Designing a minibinder against thymidylate kinase

The target is thymidylate kinase from Poribacteria bacterium.

Target sequence: MRAKARPWPGWFITFEGGDGAGKTVQLRALAAFLRKSHMTVVETREPGGSRLSEAVRELVLDADHDNMSPRAELFLMLAARAQHVEETIRPALDAGSVVLCDRYGDATYAYQHGGRGLDKGAVVSMHEFAADGCKPDMTFLLDLDPQAAKGRMAARPGQTTRIDAEKAPFHTRVRDAYLELAKREPKRFRVLDASRSVGIIQDRIHTALRQQGVFGR

Starting binder sequence: MTKEEYEDKMAFEKEMEALLREWYEEYEAAKENGEPYDPDEYDEVMFQIEITQAHMDELREQYEEEQ

The two are predicted to dock like this:
């Protein structure tokens, strides 16, 4: 007898981690592999993943909104999530797709609670309302020391070191919050060393998917 | 490590490098043509190619030293 049944025929898989951890590369690589394995894959992201949610993404990330309060930030993230879940994520899961999502509810915990200091209970309960029961089946946490992440970003042309320096304690709080979540839900999370090659990380991801039964319909 | 293990690991790393280089060429073409692209993903792909090459060098050195 299997341990539990998922509420959908698909698989909801999320990628989490701080800026510069390589989530996009890993997500894209996994999508290519799954498609070669005759699976239907939906690649998506948060905030975003629907027309309305992408408009919200532009509002949230726009540098001209540097006076945005943490509460306003949270509500925008959650509004985008509610639309994304209803329009994109849940329909794909019900259709049997593997949904690969770059950031989800864990990012709101890590950034809005861990980084911004918003109340944990409020962030968790508001996420649960926005997600309407849509919880990831698996989460890959790409863990990278903030100093290493800063080094990767500082080597890029046009990056401002003043902005990176101002965020250093913030990024540490975000990482700590992610690691806290992984300890509380060890069955859902897989913590991966983001300093390793794509090949090493993908091998770990493929092993986790096989163990979970993703390939054995 | 055995010869078979080395060859399997190296083949997988080469497969990943080929995929990364394919994406790198996509970004280069977009840049040359003045088309939009994600600069953070472009930078990440370049960085991951370097990491992959460094890891393949490490694998080869380890295997050769064990022979």
């Amino acid at each position: 007898m299997r341990a539990k049944a998922r509420p959908w025929p698909g698989w909801f898989i999320t990628f989490e981690g701080g800026d510069g951890a390589g989530k996009t590369v890993q997500l894209r690589a996994l999508a290519a592999f799954l498609r070669k394995s005759h699976m239907t894959v939906v690649e998506t992201r948060e905030p975003g993943g629907s027309r309305l949610s992408e408009a919200v993404r532009e509002l949230v990330l726009d540098a001209d909104h540097d006076n945005m309060s943490p509460r306003a930030e949270l509500f925008l993230m959650l509004a985008a999530r509610a639309q994304h879940v209803e329009e994109t994520i849940r329909p794909a899961l019900d259709a049997g797709s593997v949904v690969l999502c770059d950031r989800y509810g864990d990012a709101t915990y890590a950034y809005q609670h861990g980084g911004r200091g918003l109340d944990k209970g409020a962030v968790v309960s508001m996420h649960e309302f926005a997600a309407d029961g849509c919880k990831p089946d698996m989460t890959f946490l790409l863990d990278l020391d903030p100093q290493a992440a800063k080094g990767r970003m500082a080597a890029r042309p046009g990056q401002t070191t003043r902005i990176d320096a101002e965020k250093a304690p913030f990024h540490t709080r975000v990482r700590d919050a992610y690691l806290e979540l992984a300890k509380r839900e060890p069955k859902r999370f897989r913590v991966l060393d983001a300093s390793r090659s794509v090949g090493i990380i993908q091998d770990r991801i493929h092993t986790a998917l096989r163990q979970q039964g993703v390939f054995g319909r | 490590m055995t010869k078979e293990e080395y060859e399997d690991k190296m083949a997988f790393e080469k497969e990943m490098e080929a995929l990364l280089r394919e994406w790198y060429e996509e970004y280069e073409a977009a840049k040359e043509n003045g088309e939009p692209y994600d600069p953070d993903e472009y930078d990440e792909v370049m960085f991951q190619i370097e990491i992959t090459q460094a890891h393949m060098d490490e694998l080869r050195e380890q295997y050769e030293e064990e022979q």

All structures and outcomes here come from computational predictions, not from measurements.

Round 1. With the starting design as the baseline, what do D40E and T52Y do in the binder's second helix? Result: The pair is expected to reduce affinity sharply and is not kept. D40 only grazes target Q159, while the longer E40 brings its negative charge near target D19, a possible source of repulsion. Y52 rests against target S197 and V198 more fully than threonine does, but binder E13 loses its hydrogen bond to S197.

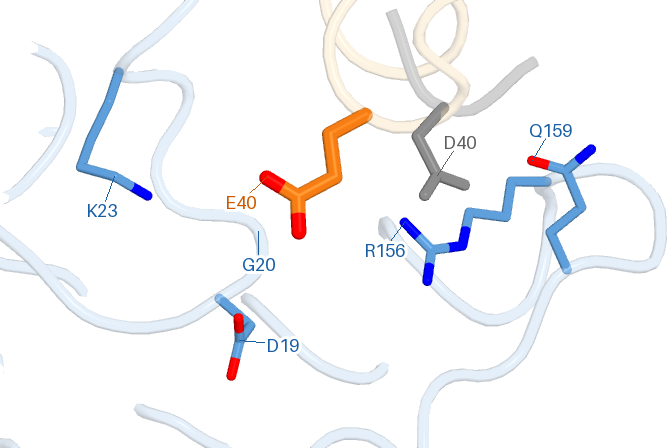
D40E near target D19 and Q159, with the old side chain in gray, the new one in orange and target residues in blue. The close-ups each come from a single predicted structure, whose polar contacts are dashed; only those that persist from model to model count as bonds in the text.

Round 2. How does the first helix respond to E13L and E26S? Result: The design is predicted to bind much more weakly, so the baseline stays. Leucine cannot make E13's hydrogen bond to target S197 and merely brushes G199. The short, neutral S26 gives up a salt bridge with target R28. Binder Y27 picks up a hydrogen bond to that arginine, apparently too little to compensate.

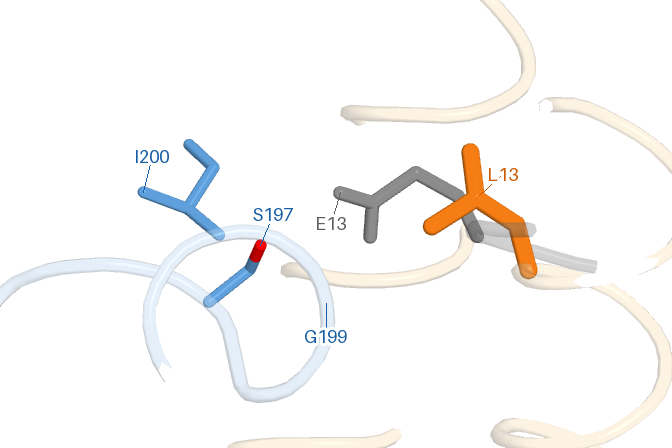
E13L beside target S197, G199 and I200.

Round 3. What follows from M16L and W23F, two hydrophobic replacements in the first helix? Result: This version comes out far behind in the prediction and is dropped. L16 keeps methionine's contacts with target V198 and G199 and adds F33. The smaller F23 still meets target R28 and A29 but no longer reaches V25. Binder F12 and E13 also lose contacts, suggesting that the helix sits differently.

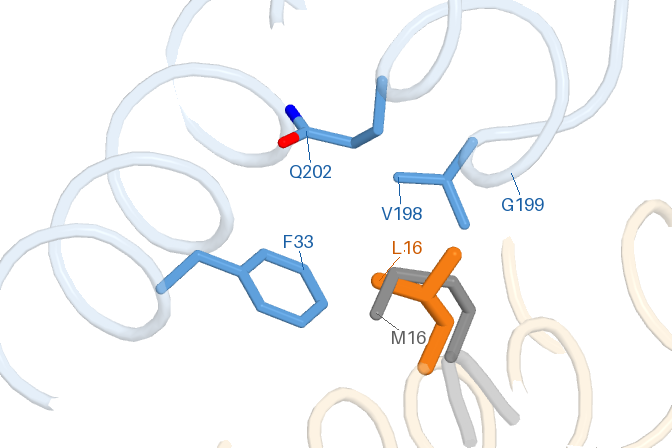
M16L among target F33, V198, G199 and Q202.

Round 4. What is the effect of F12H and L20E in the first helix, with D40N in the second? Result: They are predicted to destabilize the complex, and none is kept. F12 lies across target G199, Q202, D203 and H206. Histidine hydrogen-bonds to D203 and the G199 backbone but covers less of that surface. E20 puts a charge against hydrophobic target V198, where leucine is the more natural partner. These costs may outweigh N40's new contact with target M153 and hydrogen bond to D164.

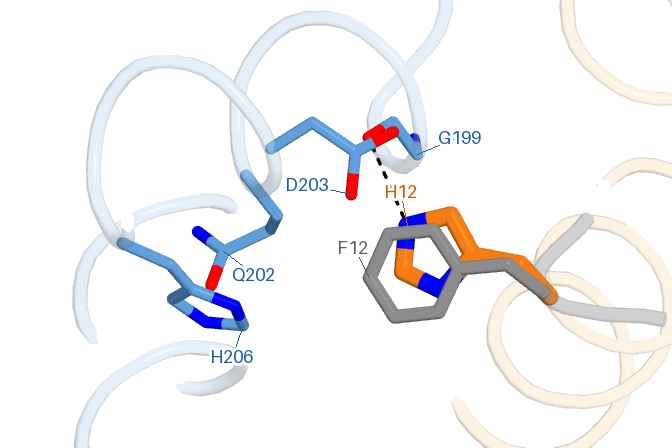
F12H against target G199, Q202, D203 and H206.

Round 5. How do E41M, E44D and I51V fare along the second helix? Result: The variant is expected to be a weaker binder and is set aside. M41 extends glutamate's contact with target T24 to V25 and R28, and V51 still touches target S197. The clearest loss is at position 44, where the shorter aspartate keeps target V25 but gives up G22 and the salt bridges with R152 and R156.

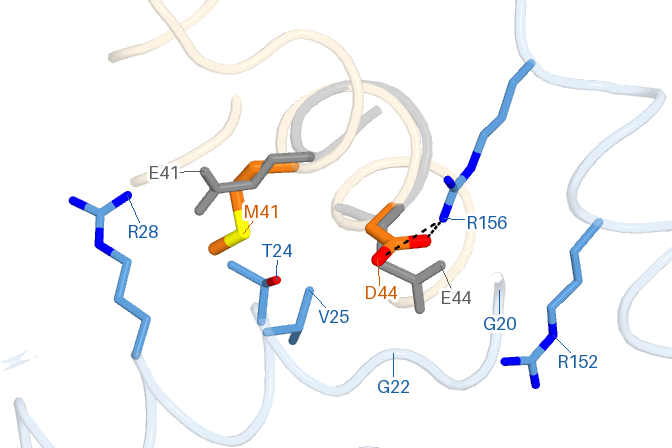
E44D and E41M near target G22, T24, V25, R28, R152 and R156.

Round 6. What about the neighboring replacements D43S and E44K? Result: A large drop in affinity is predicted, and the baseline holds. S43 touches target R156 as aspartate does, but K44 loses the salt bridges with R152 and R156 and only skims V25. Removing acidic groups and adding a positive charge beside these arginines probably creates an electrostatic mismatch.

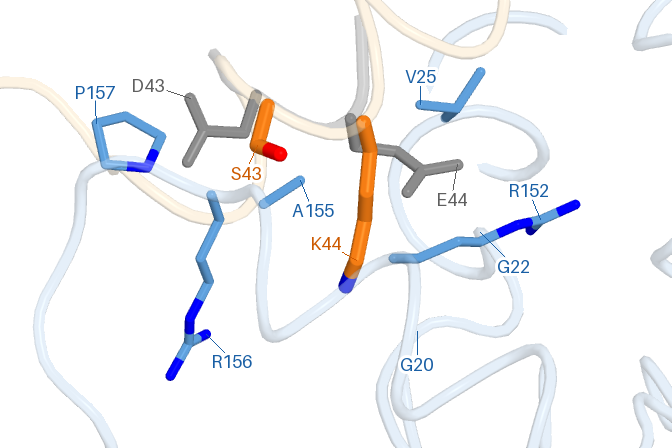
E44K and D43S near target V25, R152 and R156.

Round 7. Where do L19N and E26M in the first helix, plus F47Y in the second, leave the design? Result: It falls far behind in the prediction and is discarded. The polar N19 loses leucine's hydrophobic contact with target A29, and the uncharged M26 cannot form a salt bridge with R28. Y47 meets target R152 just as phenylalanine does, so the visible damage lies mainly in the first helix.

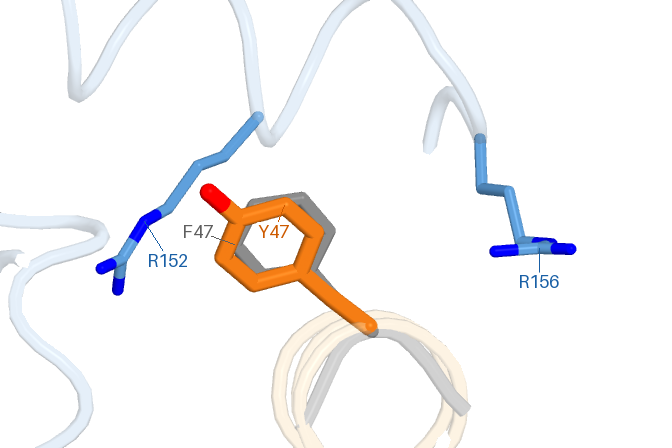
F47Y beside target R152 and R156.

Round 8. What happens with F12S and E13D, side by side in the first helix? Result: Much weaker binding is predicted, so neither is retained. Serine leaves the target patch from G199 to H206 without its aromatic cover. Aspartate keeps the charge of E13 but loses the hydrogen bond to target S197, which suggests that reach matters here.

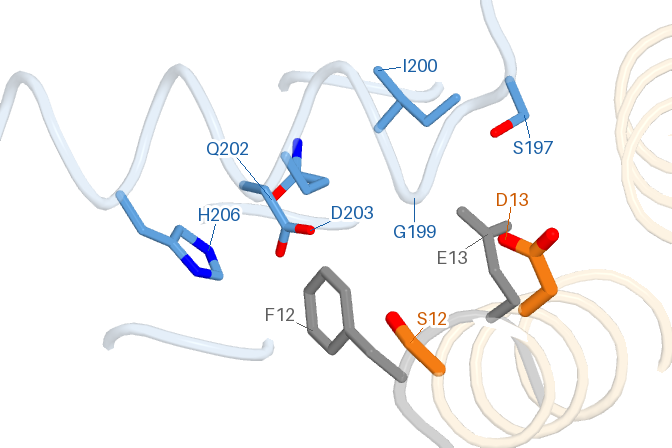
F12S and E13D facing target S197, G199, Q202, D203 and H206.

Round 9. What do E44M and F47V bring to the second helix? Result: They are expected to enhance affinity, and both enter the baseline. M44 gives up the salt bridges but lies against target G20, G22, V25 and R152, while the smaller V47 keeps phenylalanine's contact with R152. A flexible, uncharged chain may fit this glycine-rich loop better than glutamate, although the gain cannot be assigned to either replacement alone.

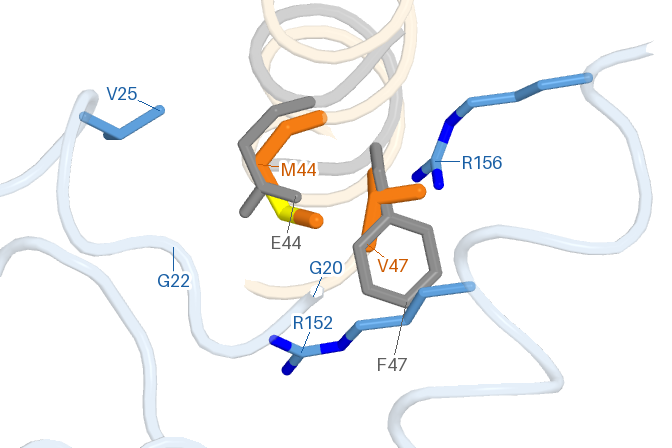
E44M and F47V near target G20, G22, V25, R152 and R156.

Round 10. How does E15K in the first helix combine with E41D and V45A in the second? Result: Predicted affinity is essentially unchanged, and the baseline is kept. D41 adds a hydrogen bond to its contact with target T24. K15, however, places a positive charge near target K36, and A45 loses valine's faint touch on V25. These effects may cancel, or each may be small.

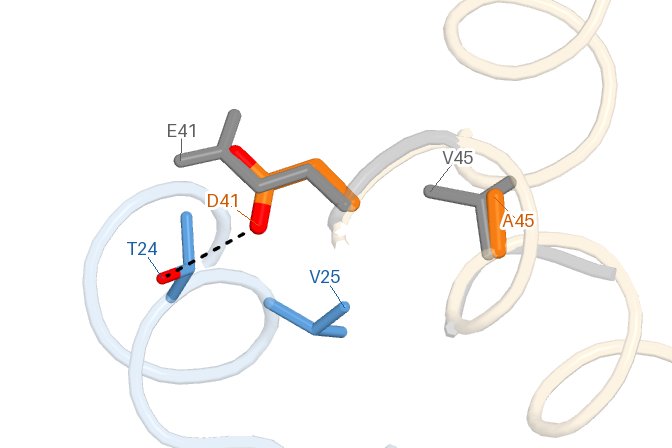
E41D and V45A beside target T24 and V25.

Round 11. What comes of E26D in the first helix and D43M in the second? Result: The design comes out about level in the prediction and is not adopted. D26 loses the salt bridge with target R28, though binder Y27 hydrogen-bonds to that arginine. M43 trades the salt bridge that D43 now makes with target R156 for contact with M153. Neither bridge seems indispensable in this setting.

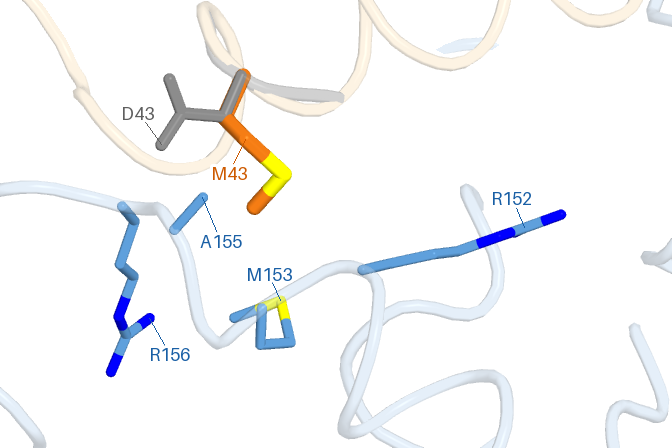
D43M near target R152, M153 and R156.

Round 12. How do L20Q and E26L in the first helix work with P39I in the second? Result: The variant is expected to be a far weaker binder and is left behind. In the baseline, L20 touches target V198, E26 pairs with R28 and P39 rests on Q159. The model cannot place the new binder reliably, so no new contacts are available to explain the loss.

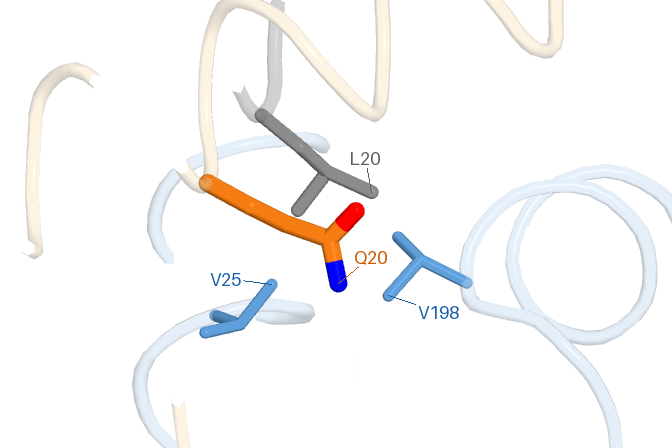
L20Q with target V25 and V198.

Round 13. What if the first helix takes E13A, M16L and L19I? Result: These are predicted to destabilize the complex severely, and the baseline stands. The binder's position is again too uncertain to read. Alanine cannot supply E13's hydrogen bond to target S197, and the new branching at 16 and 19 might fit poorly against V198, G199 and A29, but this is inference from chemistry alone.

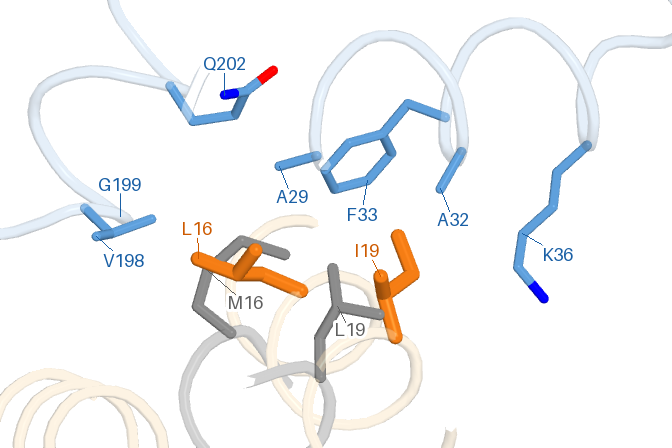
M16L and L19I with target A29, F33, V198 and G199.

Round 14. What do E41D, Q48N and H55Y do together in the second helix? Result: The design is predicted to bind more tightly and becomes the baseline. D41 again hydrogen-bonds to target T24. The shorter N48 keeps target V198 but releases V25, and Y55 lays a larger ring on histidine's partners, S197 and I200. Binder E13 gains a hydrogen bond to the I200 backbone, while M16 loses G199 and M44 loses V25. The added hydrogen bonds may help, but no replacement is isolated, and E41D brought no net gain in round 10.

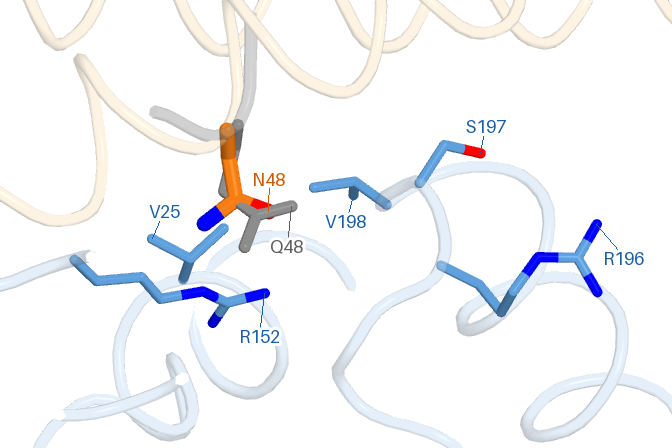
Q48N near target V25, S197 and V198.

Round 15. How does the same helix respond to P39D, D41I and I51N? Result: Affinity is expected to fall steeply, and all are dropped. I41 touches target T24 but cannot hydrogen-bond through its side chain. N51 swaps isoleucine's steady contact with target S197 for glancing ones with R152 and S195 to S197. D39 reaches target G158, where proline grazes R156 and Q159. Binder E13 also loses its bond to the I200 backbone.

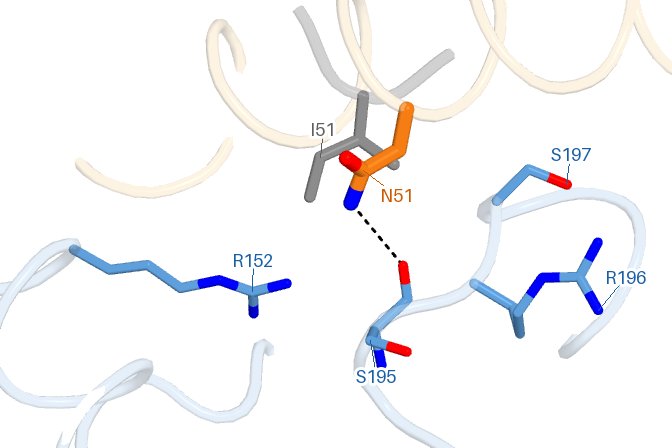
I51N near target R152, S195, R196 and S197.

Round 16. What is the outcome of L19F in the first helix with M44I and I51Q in the second? Result: The design is predicted to bind far more weakly and is not carried forward. F19 adds target R28 to leucine's contact with A29, but binder W23 loses A29. The branched I44 touches target G20 and V25 yet misses G22 and R152, so hydrophobicity alone may not suffice there. Q51 trades contact with target S197 for a hydrogen bond to the S195 backbone.

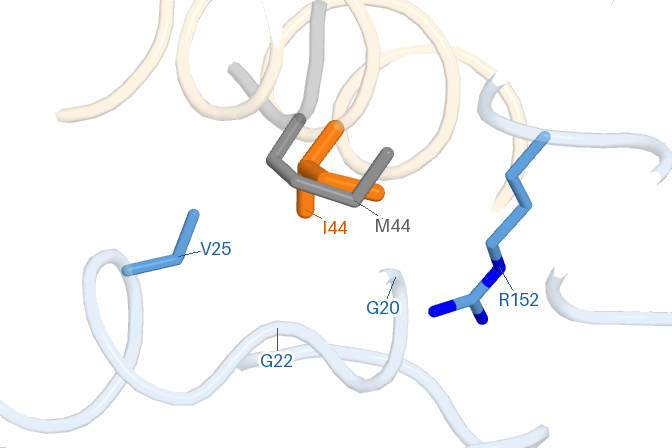
M44I among target G20, G22, V25 and R152.

Round 17. What results from W23F in the first helix with M44E and I51M in the second? Result: This combination comes out behind in the prediction, leaving the baseline in place. F23 again misses target V25. E44 forms a salt bridge with target R156 and a hydrogen bond to the V25 backbone, but loses methionine's contacts with G20 and R152. M51 moves from target S197 to R152. The new polar bonds apparently do not repay the lost packing.

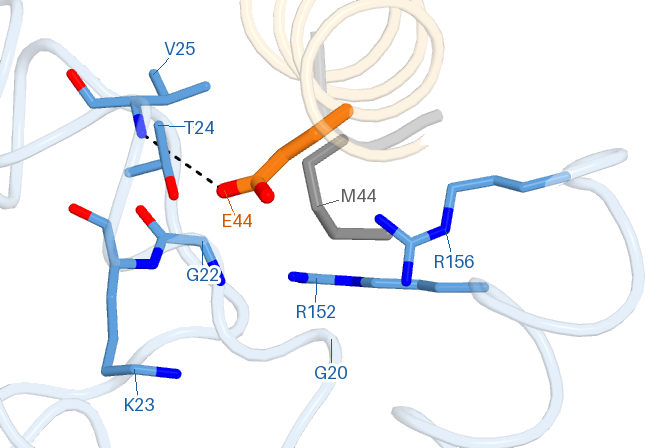
M44E near target G20, G22, V25, R152 and R156.

The best design overall is the baseline from round 14, which carries E41D, E44M, F47V, Q48N and H55Y and is predicted to bind more tightly than the starting design.

Final binder sequence: MTKEEYEDKMAFEKEMEALLREWYEEYEAAKENGEPYDPDDYDMVMVNIEITQAYMDELREQYEEEQ

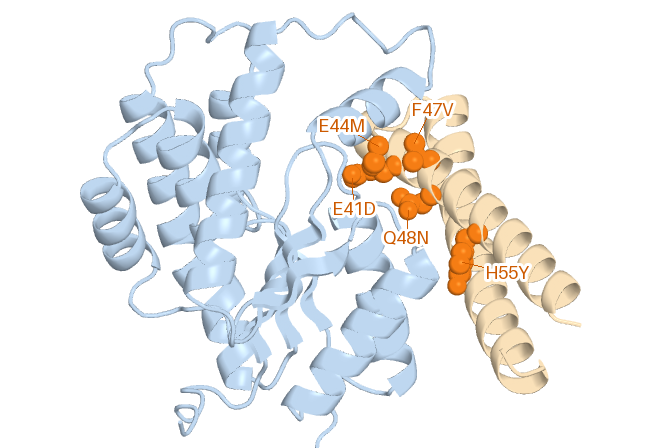
The final complex, with the target in pale blue, the binder in pale orange and the side chains that differ from the start as orange spheres.

What does this target want from a binder? Because replacements came in groups, preferences at single positions are inferences. In the binder's first helix, the predictions favor an aromatic F12 over target G199 to H206 and a long, acidic E13 that reaches S197 and the I200 backbone. They also favor hydrophobic M16 and L20 on target V198, L19 on A29, and the broad ring of W23 across V25, R28 and A29.

In the second helix, they favor a short hydrogen-bonding D41 at target T24, a flexible, unbranched M44 against G20, G22 and R152, and a compact V47 beside R152. Binder N48, I51 and Y55 cover target S197, V198 and I200, with isoleucine faring best at 51. The salt bridges from binder E26 and D43 to target R28 and R156 appear more negotiable.

The predictions argue against shrinking binder positions 12, 13 or 23, putting polar side chains at 19, 20 or 51, and placing like charges together, such as a lysine at 44 beside the target's arginines. They also discourage giving up close packing merely to gain a hydrogen bond or salt bridge.